Engineer: How does a helical binder grip a site where aromatic rings sit among charged side chains and a loop's polar backbone? The target is the plasmid replication, integration and excision activator from Actinomycetes.

Target sequence: MAIPHNFRVTFDEAFPHGCYMVGEVEQIKDFEASTASKPVFARDKATGEFVWQVTVVDCDPDARDKTVKIKVSSPVRPVPPAPLAGLPFIPVEFDGMTVTPWLNGQRIAYSVRAREMRAPRAAGKPSTASAGSAAGKDAA

The starting minibinder, 88 residues: GASRASRRVSRRILRRLRRKLRARGIPRRERRRAVRALRRNIREGGLDLAELREFAREFARDPGLYGLAPQIQVLIVEAFAEVFAEEQ

Backbone model:
């Protein structure tokens, strides 16, 4: 039996207290193909989609890493949901999450990936959240 | 254009990275690709020494944005830090 190198996790398992997006969605470069004056953007080797990075703050007060960077494969820039009314925070959730362990010196670290970023289902009505994810197709 | 100091420091960074990659057991093909990629970004850009320091700082701030494997990212940051510490 082989231990898998890549593990599927649900959002609720990874972020039982939820998380908020901070900063902006960034596009990941292909450093090997880029030059200083001509960036080339990275693509997911399995899907061919562009790769984006979303930085979130873990709402767990006991989290060892309060800030987590999540890579999202998407043909267009993921669109953040609306901020909570009266607050400067953008609560987000992720579907299709996987984690990949790697050795950072003598410590195990994790790379986190997702297939989609969306509004929290518990915070909104189901039909509104579905409509938001469909809008991403037009950005190409 | 790049100065003699900038070219000297760049060469030291690349040599340091090559050594660190080998010490960590990174396969030869991956080592060559990483070193070539870094060379293209710091030598072909014509960076002077101040610009090279700034590139190193920007890289270290968020290495994940450069699309390299996480272990390679860490070793590049270490190579920058070590060479610039020696230049102080």
């Amino acid at each position: 039996m082989a231990i898998p190198h890549n593990f599927r996790v649900t959002f609720d398992e990874a972020f039982p207290h939820g998380c908020y997006m901070v900063g902006e969605v960034e596009q990941i470069k292909d450093f090997e193909a880029s030059t200083a004056s001509k960036p080339v953007f990275a693509r997911d080797k399995a899907t061919g989609e562009f790769v984006w990075q979303v930085t979130v703050v873990d709402c767990d007060p006991d989290a060892r890493d309060k800030t987590v960077k999540i890579k999202v494969s998407s043909p267009v820039r993921p669109v953040p949901p609306a901020p909570l009314a009266g607050l400067p925070f953008i609560p987000v959730e992720f579907d299709g999450m996987t984690v990949t362990p790697w050795l950072n010196g003598q410590r195990i670290a994790y790379s986190v990936r997702a297939r989609e970023m969306r509004a929290p289902r518990a915070a909104g009505k189901p039909s509104t959240a579905s409509a938001g994810s469909a809008a991403g197709k037009d950005a190409a | 254009g790049a100065s003699r100091a900038s070219r000297r420091v760049s060469r030291r960074i690349l040599r340091r990275l090559r050594r660190k990659l080998r010490a960590r057991g990174i396969p030869r093909r991956e080592r060559r690709r990483a070193v070539r990629a870094l060379r293209r970004n710091i030598r072909e850009g014509g960076l002077d020494l101040a610009e090279l320091r700034e590139f190193a700082r920007e890289f270290a701030r968020d290495p994940g944005l450069y699309g390299l494997a996480p272990q390679i990212q860490v070793l590049i940051v270490e190579a920058f830090a070590e060479v610039f510490a020696e230049e102080q």

Analyst: It has to cover the rings while giving polar groups partners. Initially, binder helices 2 and 3 and the following loop surround the target's loop residue F31, while helix 4 meets W102 on a target strand. All structures and binding changes here are computed, not measured.

Engineer: Each round modifies the incumbent, the best binder so far. Determine whether binding rises after A37L/N41Q. Both original helix 2 residues touch target F31, and A37 also meets target E32.

Analyst: No, predicted binding falls sharply. Q41 hydrogen-bonds to the target's F31 backbone, but binder L38 and F59 lose contact with F31. Crowding is plausible, though neither replacement is isolated.

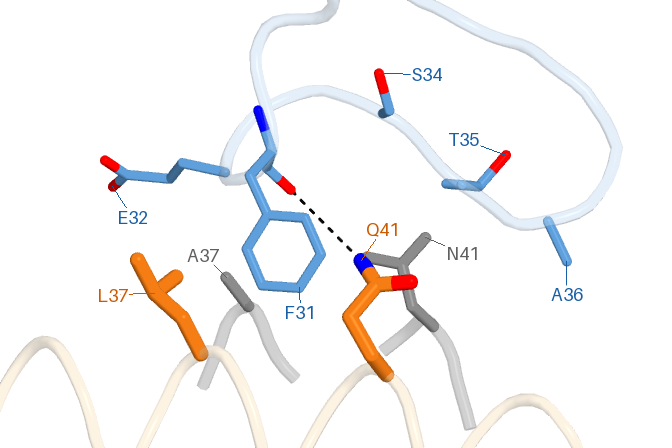
A37L/N41Q near target F31 and E32, with old side chains gray, new ones orange and target residues blue. Here and below, any dashes link polar atoms that lie close in one sampled model; the discussion ignores those that don't recur across predictions.

Engineer: Up, down, or flat after F55T/Y66M? F55 in helix 3 and Y66 in the loop both lie against target F31.

Analyst: Far down, in the prediction. No reliable bound arrangement emerges; removing both rings may dismantle the pocket for F31.

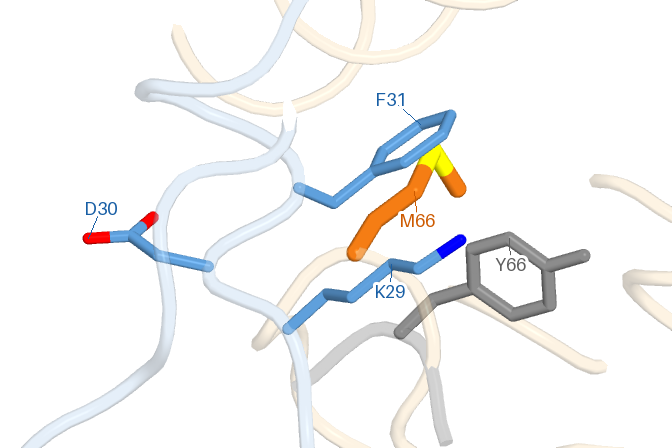
Y66M overlaid on the incumbent's pose, near target K29, D30 and F31.

Engineer: What verdict would you give D62A? This loop aspartate hydrogen-bonds to target Q53 and forms a salt bridge with target K69.

Analyst: Unfavourable; modelled binding drops steeply. The binder's placement becomes uncertain, suggesting that the carboxylate anchors it to the target's strands.

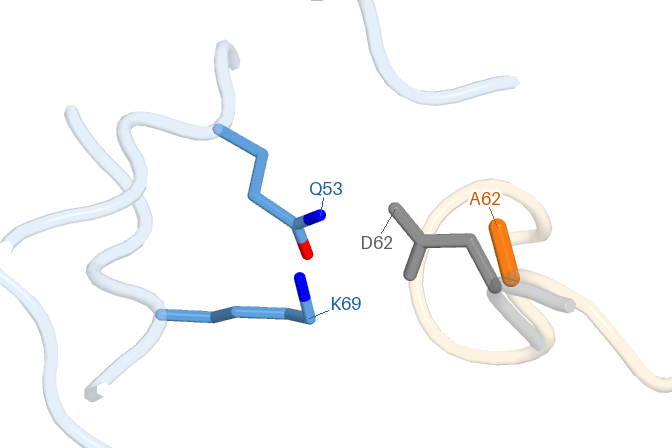
D62A beside target Q53 and K69.

Engineer: Report the expected outcome of A37V/L65S/G67E. A37 touches target F31 and E32, and L65 target E26 and Q53. Loop residues L65 and G67 both pair backbones with target K29.

Analyst: Likely much impaired. E67 gains salt bridges to target K71 and R113, but S65 loses leucine's packing, and binder Y66 its backbone bond to target F31. The charge pairs apparently cannot compensate.

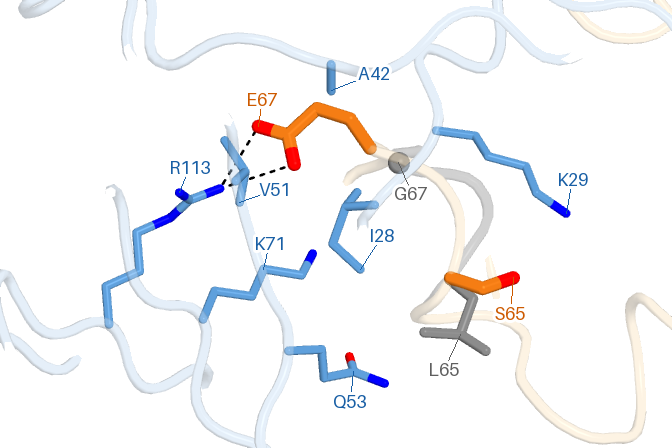
G67E/L65S near target K29, Q53, K71 and R113.

Engineer: Does R61Y/L65Y/L68Y improve binding? R61 in helix 3 grazes target K69, L65 rests on target E26 and Q53, and loop residue L68 meets target F31.

Analyst: No, predicted binding is far worse, with no dependable pose. The tyrosines may be too bulky, but their effects cannot be separated.

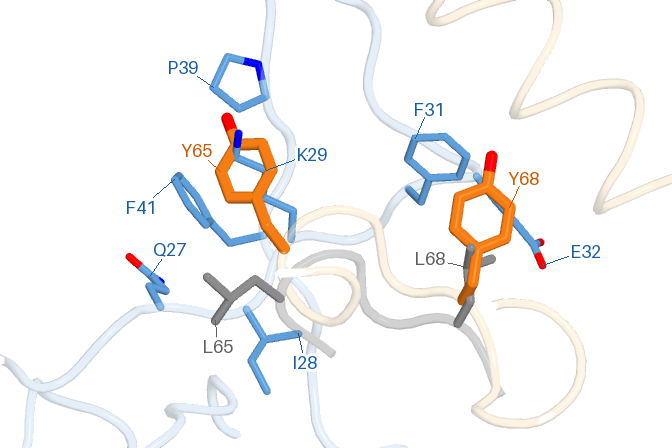
L65Y/L68Y overlaid on the incumbent's pose, near target I28, K29 and F31.

Engineer: Determine whether binding rises after R61N/D62S/L65M. The original residues together cover target E26, Q53 and K69.

Analyst: No, it falls heavily in the model, and the docking is uncertain. Losing the aspartate could suffice, judging by D62A.

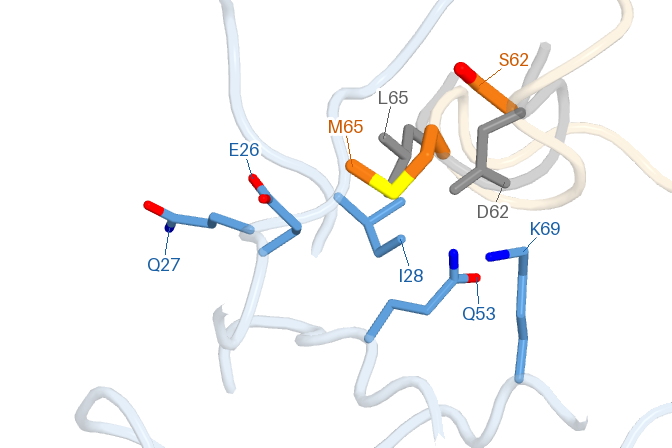
L65M/D62S near target E26, Q53 and K69.

Engineer: Up, down, or flat after A37R/Q71I? A37 sits against target F31 and E32; Q71 in helix 4 brushes target W102.

Analyst: Predicted binding is far down. Without a trustworthy pose, contacts cannot tell us which replacement matters.

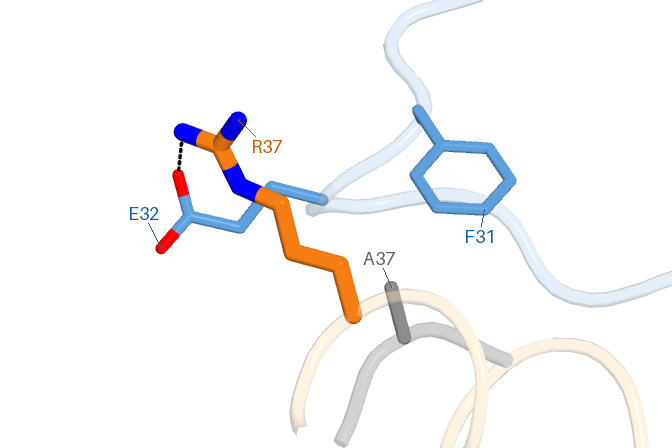
A37R beside target F31 and E32.

Engineer: Your verdict on F59V/D62E? F59 in helix 3 contacts target F31, and D62 holds target Q53 and K69.

Analyst: Strongly unfavourable, as modelled, with no settled placement. Glutamate keeps the charge but may overreach, while valine may leave a gap beside F31.

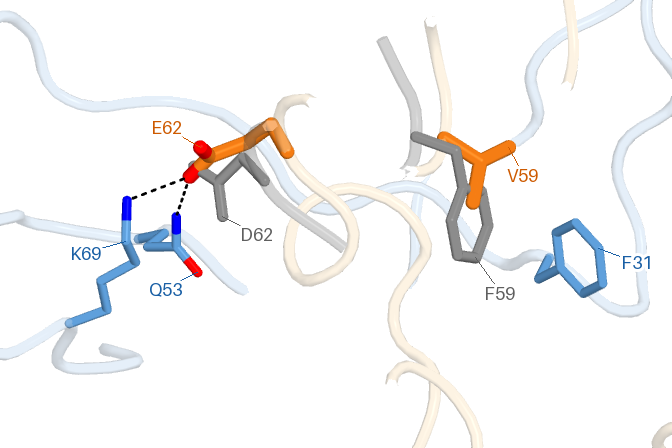
D62E/F59V near target F31, Q53 and K69.

Engineer: Report the expected outcome of R33N, where the helix 2 arginine leans on target E32.

Analyst: Likely comparable to the incumbent, which stays. Asparagine hardly reaches E32, so that contact seems dispensable.

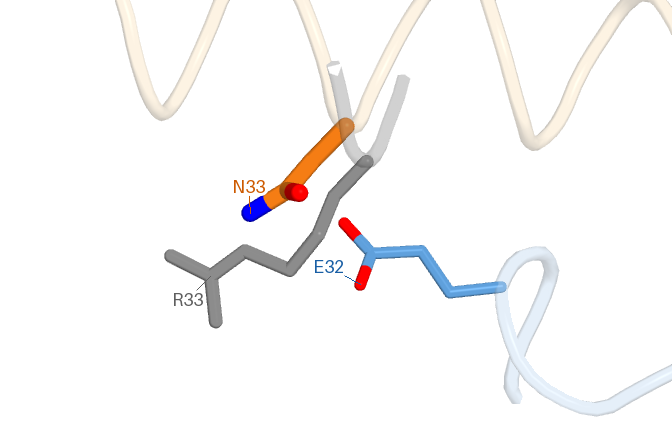
R33N beside target E32.

Engineer: Does R24S/A37I/G64Y improve binding? R24 in helix 1 has no lasting target contact, A37 meets target F31 and E32, and loop residue G64 skims target I28, Q53 and K71.

Analyst: No, computed binding is much worse and the pose unresolved. Isoleucine or tyrosine may overfill a small space.

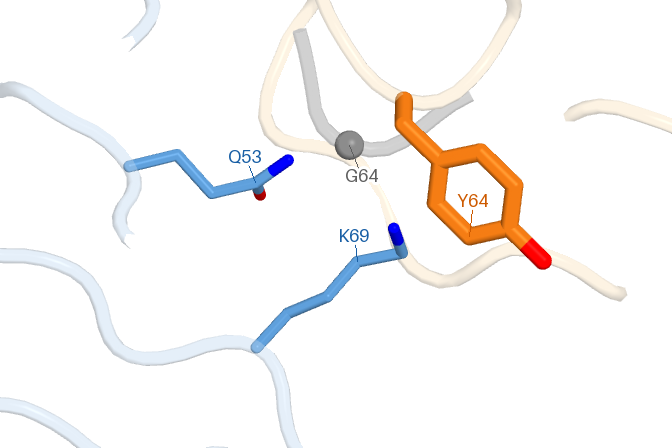
G64Y near target Q53 and K69.

Engineer: Determine whether binding rises after A37R alone, replacing the methyl against target F31 and E32.

Analyst: No, it is predicted to fall sharply. Arginine gains a salt bridge to E32, but binder F55 loses target F31. Fit seems to outweigh charge here.

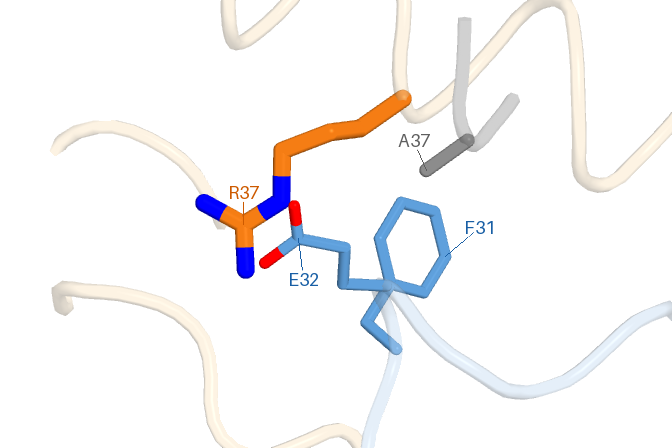
A37R with target F31 and E32.

Engineer: Up, down, or flat after G45A? This glycine, in the loop after helix 2, makes no consistent target contact.

Analyst: Up, by prediction, making this the incumbent. Alanine makes no consistent contact either, so contacts do not explain the gain. It may stiffen the loop.

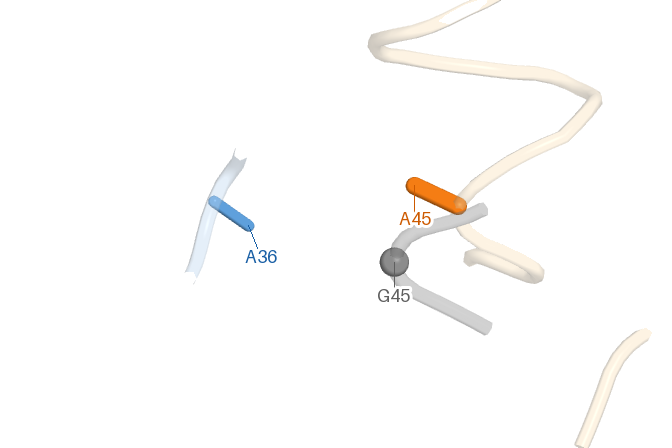
G45A near target A36.

Engineer: What is the verdict on R33W/L38Y/L68P? R33 now forms a salt bridge with target E32; L38 in helix 2 and L68 touch target F31.

Analyst: Unfavourable; expected binding drops greatly, with no credible pose. The larger rings might crowd the site, or proline might distort the loop.

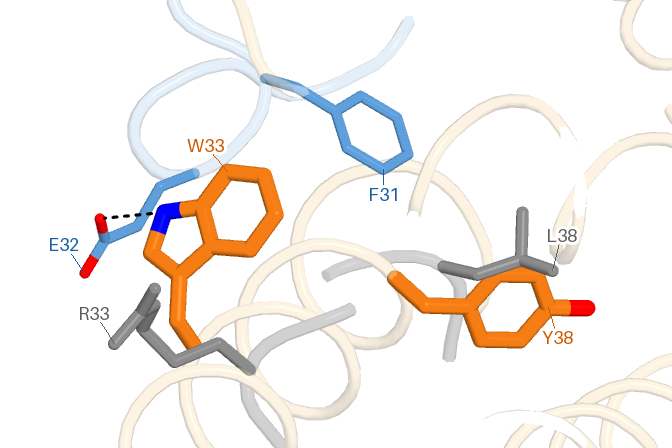
R33W/L38Y near target F31 and E32.

Engineer: Report the expected outcome of G67N/L68V/Q71E. G67 pairs backbones with target K29, L68 contacts target F31, and Q71 grazes target W102 and L103.

Analyst: Likely improved, and all three carry forward. N67 keeps the K29 bond, touches target D30 and A42, and hydrogen-bonds to the F31 backbone. V68 retains F31, and E71 settles against W102. Binder N41 also gains bonds to the target backbone, though binder R40 loses one. Better pairing with the target loop may explain this shared gain.

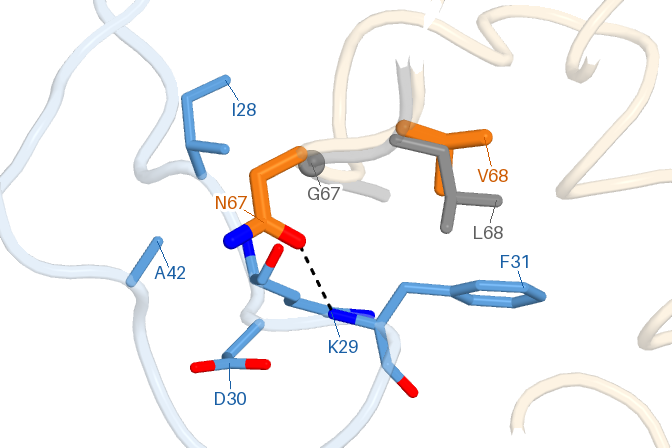
G67N/L68V near target K29, D30, F31 and A42.

Engineer: Does N41Q/G64S improve binding? N41 now bonds to the backbone of target F31, S34 and A36, and G64's backbone bonds to target K71.

Analyst: Yes, in the prediction, giving a new incumbent. Q41 adds a side-chain bond to the A36 backbone and rests against S34, while S64 adds a hydrogen bond to target Q53. Either could help. N41Q also appeared in the first round, which hints that the leucine or the different surroundings caused that loss.

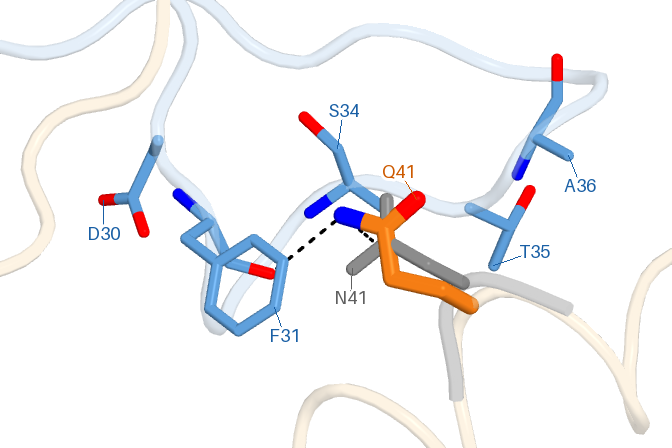
N41Q beside target F31, S34, T35 and A36.

Engineer: Determine whether binding rises after A45M/D62A/E71A. A45 now touches target A36, D62 holds target Q53 and K69, and E71 meets target W102.

Analyst: No, modelled binding falls steeply and the placement is unreliable. Removing the aspartate may again be enough.

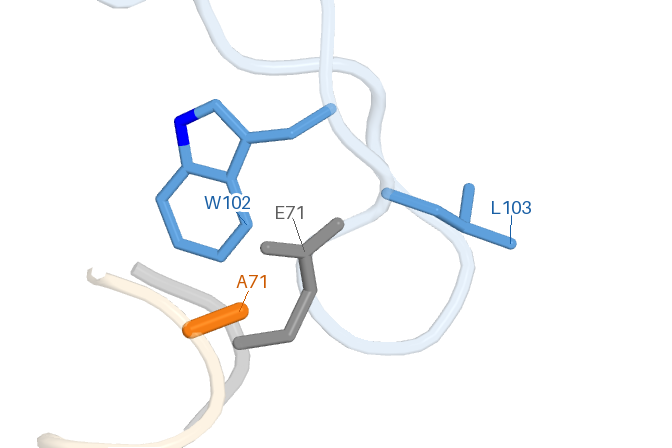
E71A overlaid on the incumbent's pose, near target W102 and L103.

Engineer: Up, down, or flat after A37F? The alanine still touches target F31 and E32.

Analyst: Far down, as computed. Phenylalanine keeps only F31, while binder L38 loses that ring and binder Q41 its bond to the F31 backbone. The bulk probably wedges helix 2 away.

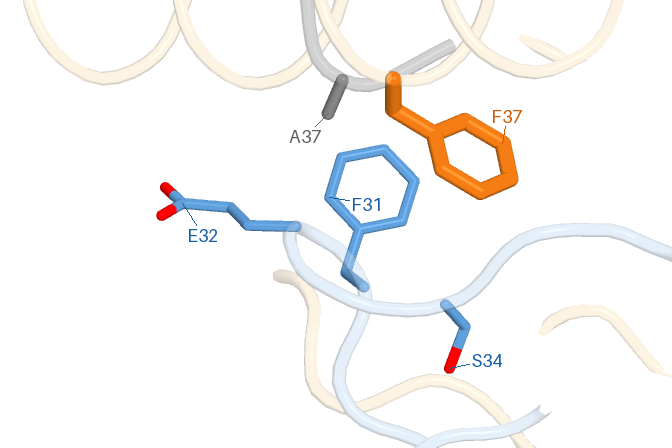
A37F near target F31, E32 and S34.

Engineer: And your verdict on A37V, against the same target residues?

Analyst: Strongly unfavourable for predicted binding. Valine keeps both contacts, but binder R40 and Q41 lose some of their hold on target S34 through A36. Even a small branched side chain seems too large.

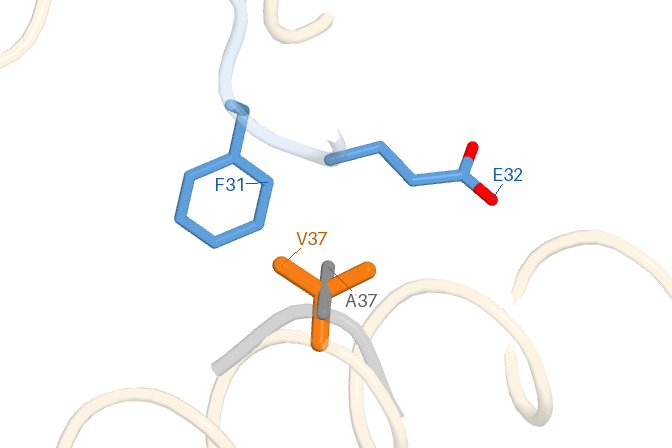
A37V beside target F31 and E32.

Engineer: Report the expected outcome of R40K. This helix 2 arginine bonds to the backbone of target E32, A33 and S34.

Analyst: Likely comparable, so the incumbent stays. Lysine keeps only the A33 bond, suggesting that the wider network adds little.

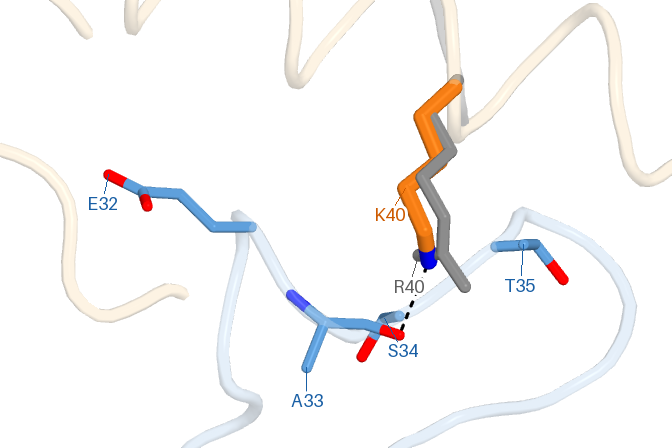
R40K near target E32, A33, S34 and T35.

Engineer: Which design is best overall?

Analyst: The one carrying N41Q/G45A/G64S/G67N/L68V/Q71E, predicted to bind far better than the start: GASRASRRVSRRILRRLRRKLRARGIPRRERRRAVRALRRQIREAGLDLAELREFAREFARDPSLYNVAPEIQVLIVEAFAEVFAEEQ

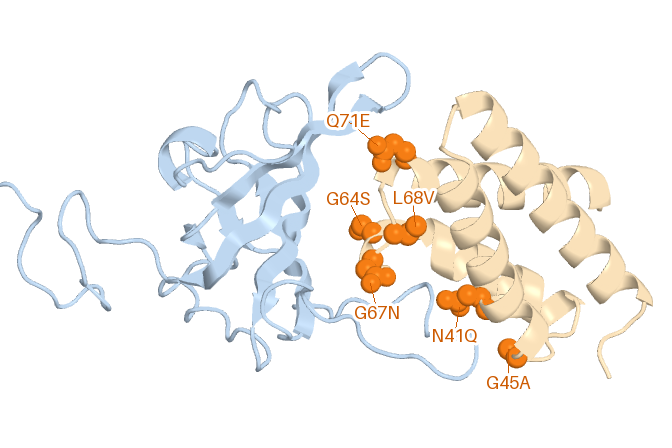
The final complex, target pale blue and binder pale orange, with side chains that differ from the start as orange spheres.

Engineer: What does this target want from a binder?

Analyst: The predictions favour a snug hydrophobic pocket for target F31, lined by binder A37, L38, F59, Y66, V68 and I76, plus aspartate at binder position 62 for target Q53 and K69. Binder L65 pairs backbones with target K29, while binder P70, E71 and V74 cover target W102.

They also favour alanine at binder position 45, amides at 41 and 67 to bond with the target loop's backbone, and serine at 64, though those polar replacements gain only in combinations. Binder positions 33 and 40 tolerate asparagine and lysine respectively. Above all, the predictions argue against enlarging binder A37 or removing the carboxylate of binder D62 and, less directly, against stripping aromatic rings from the pocket.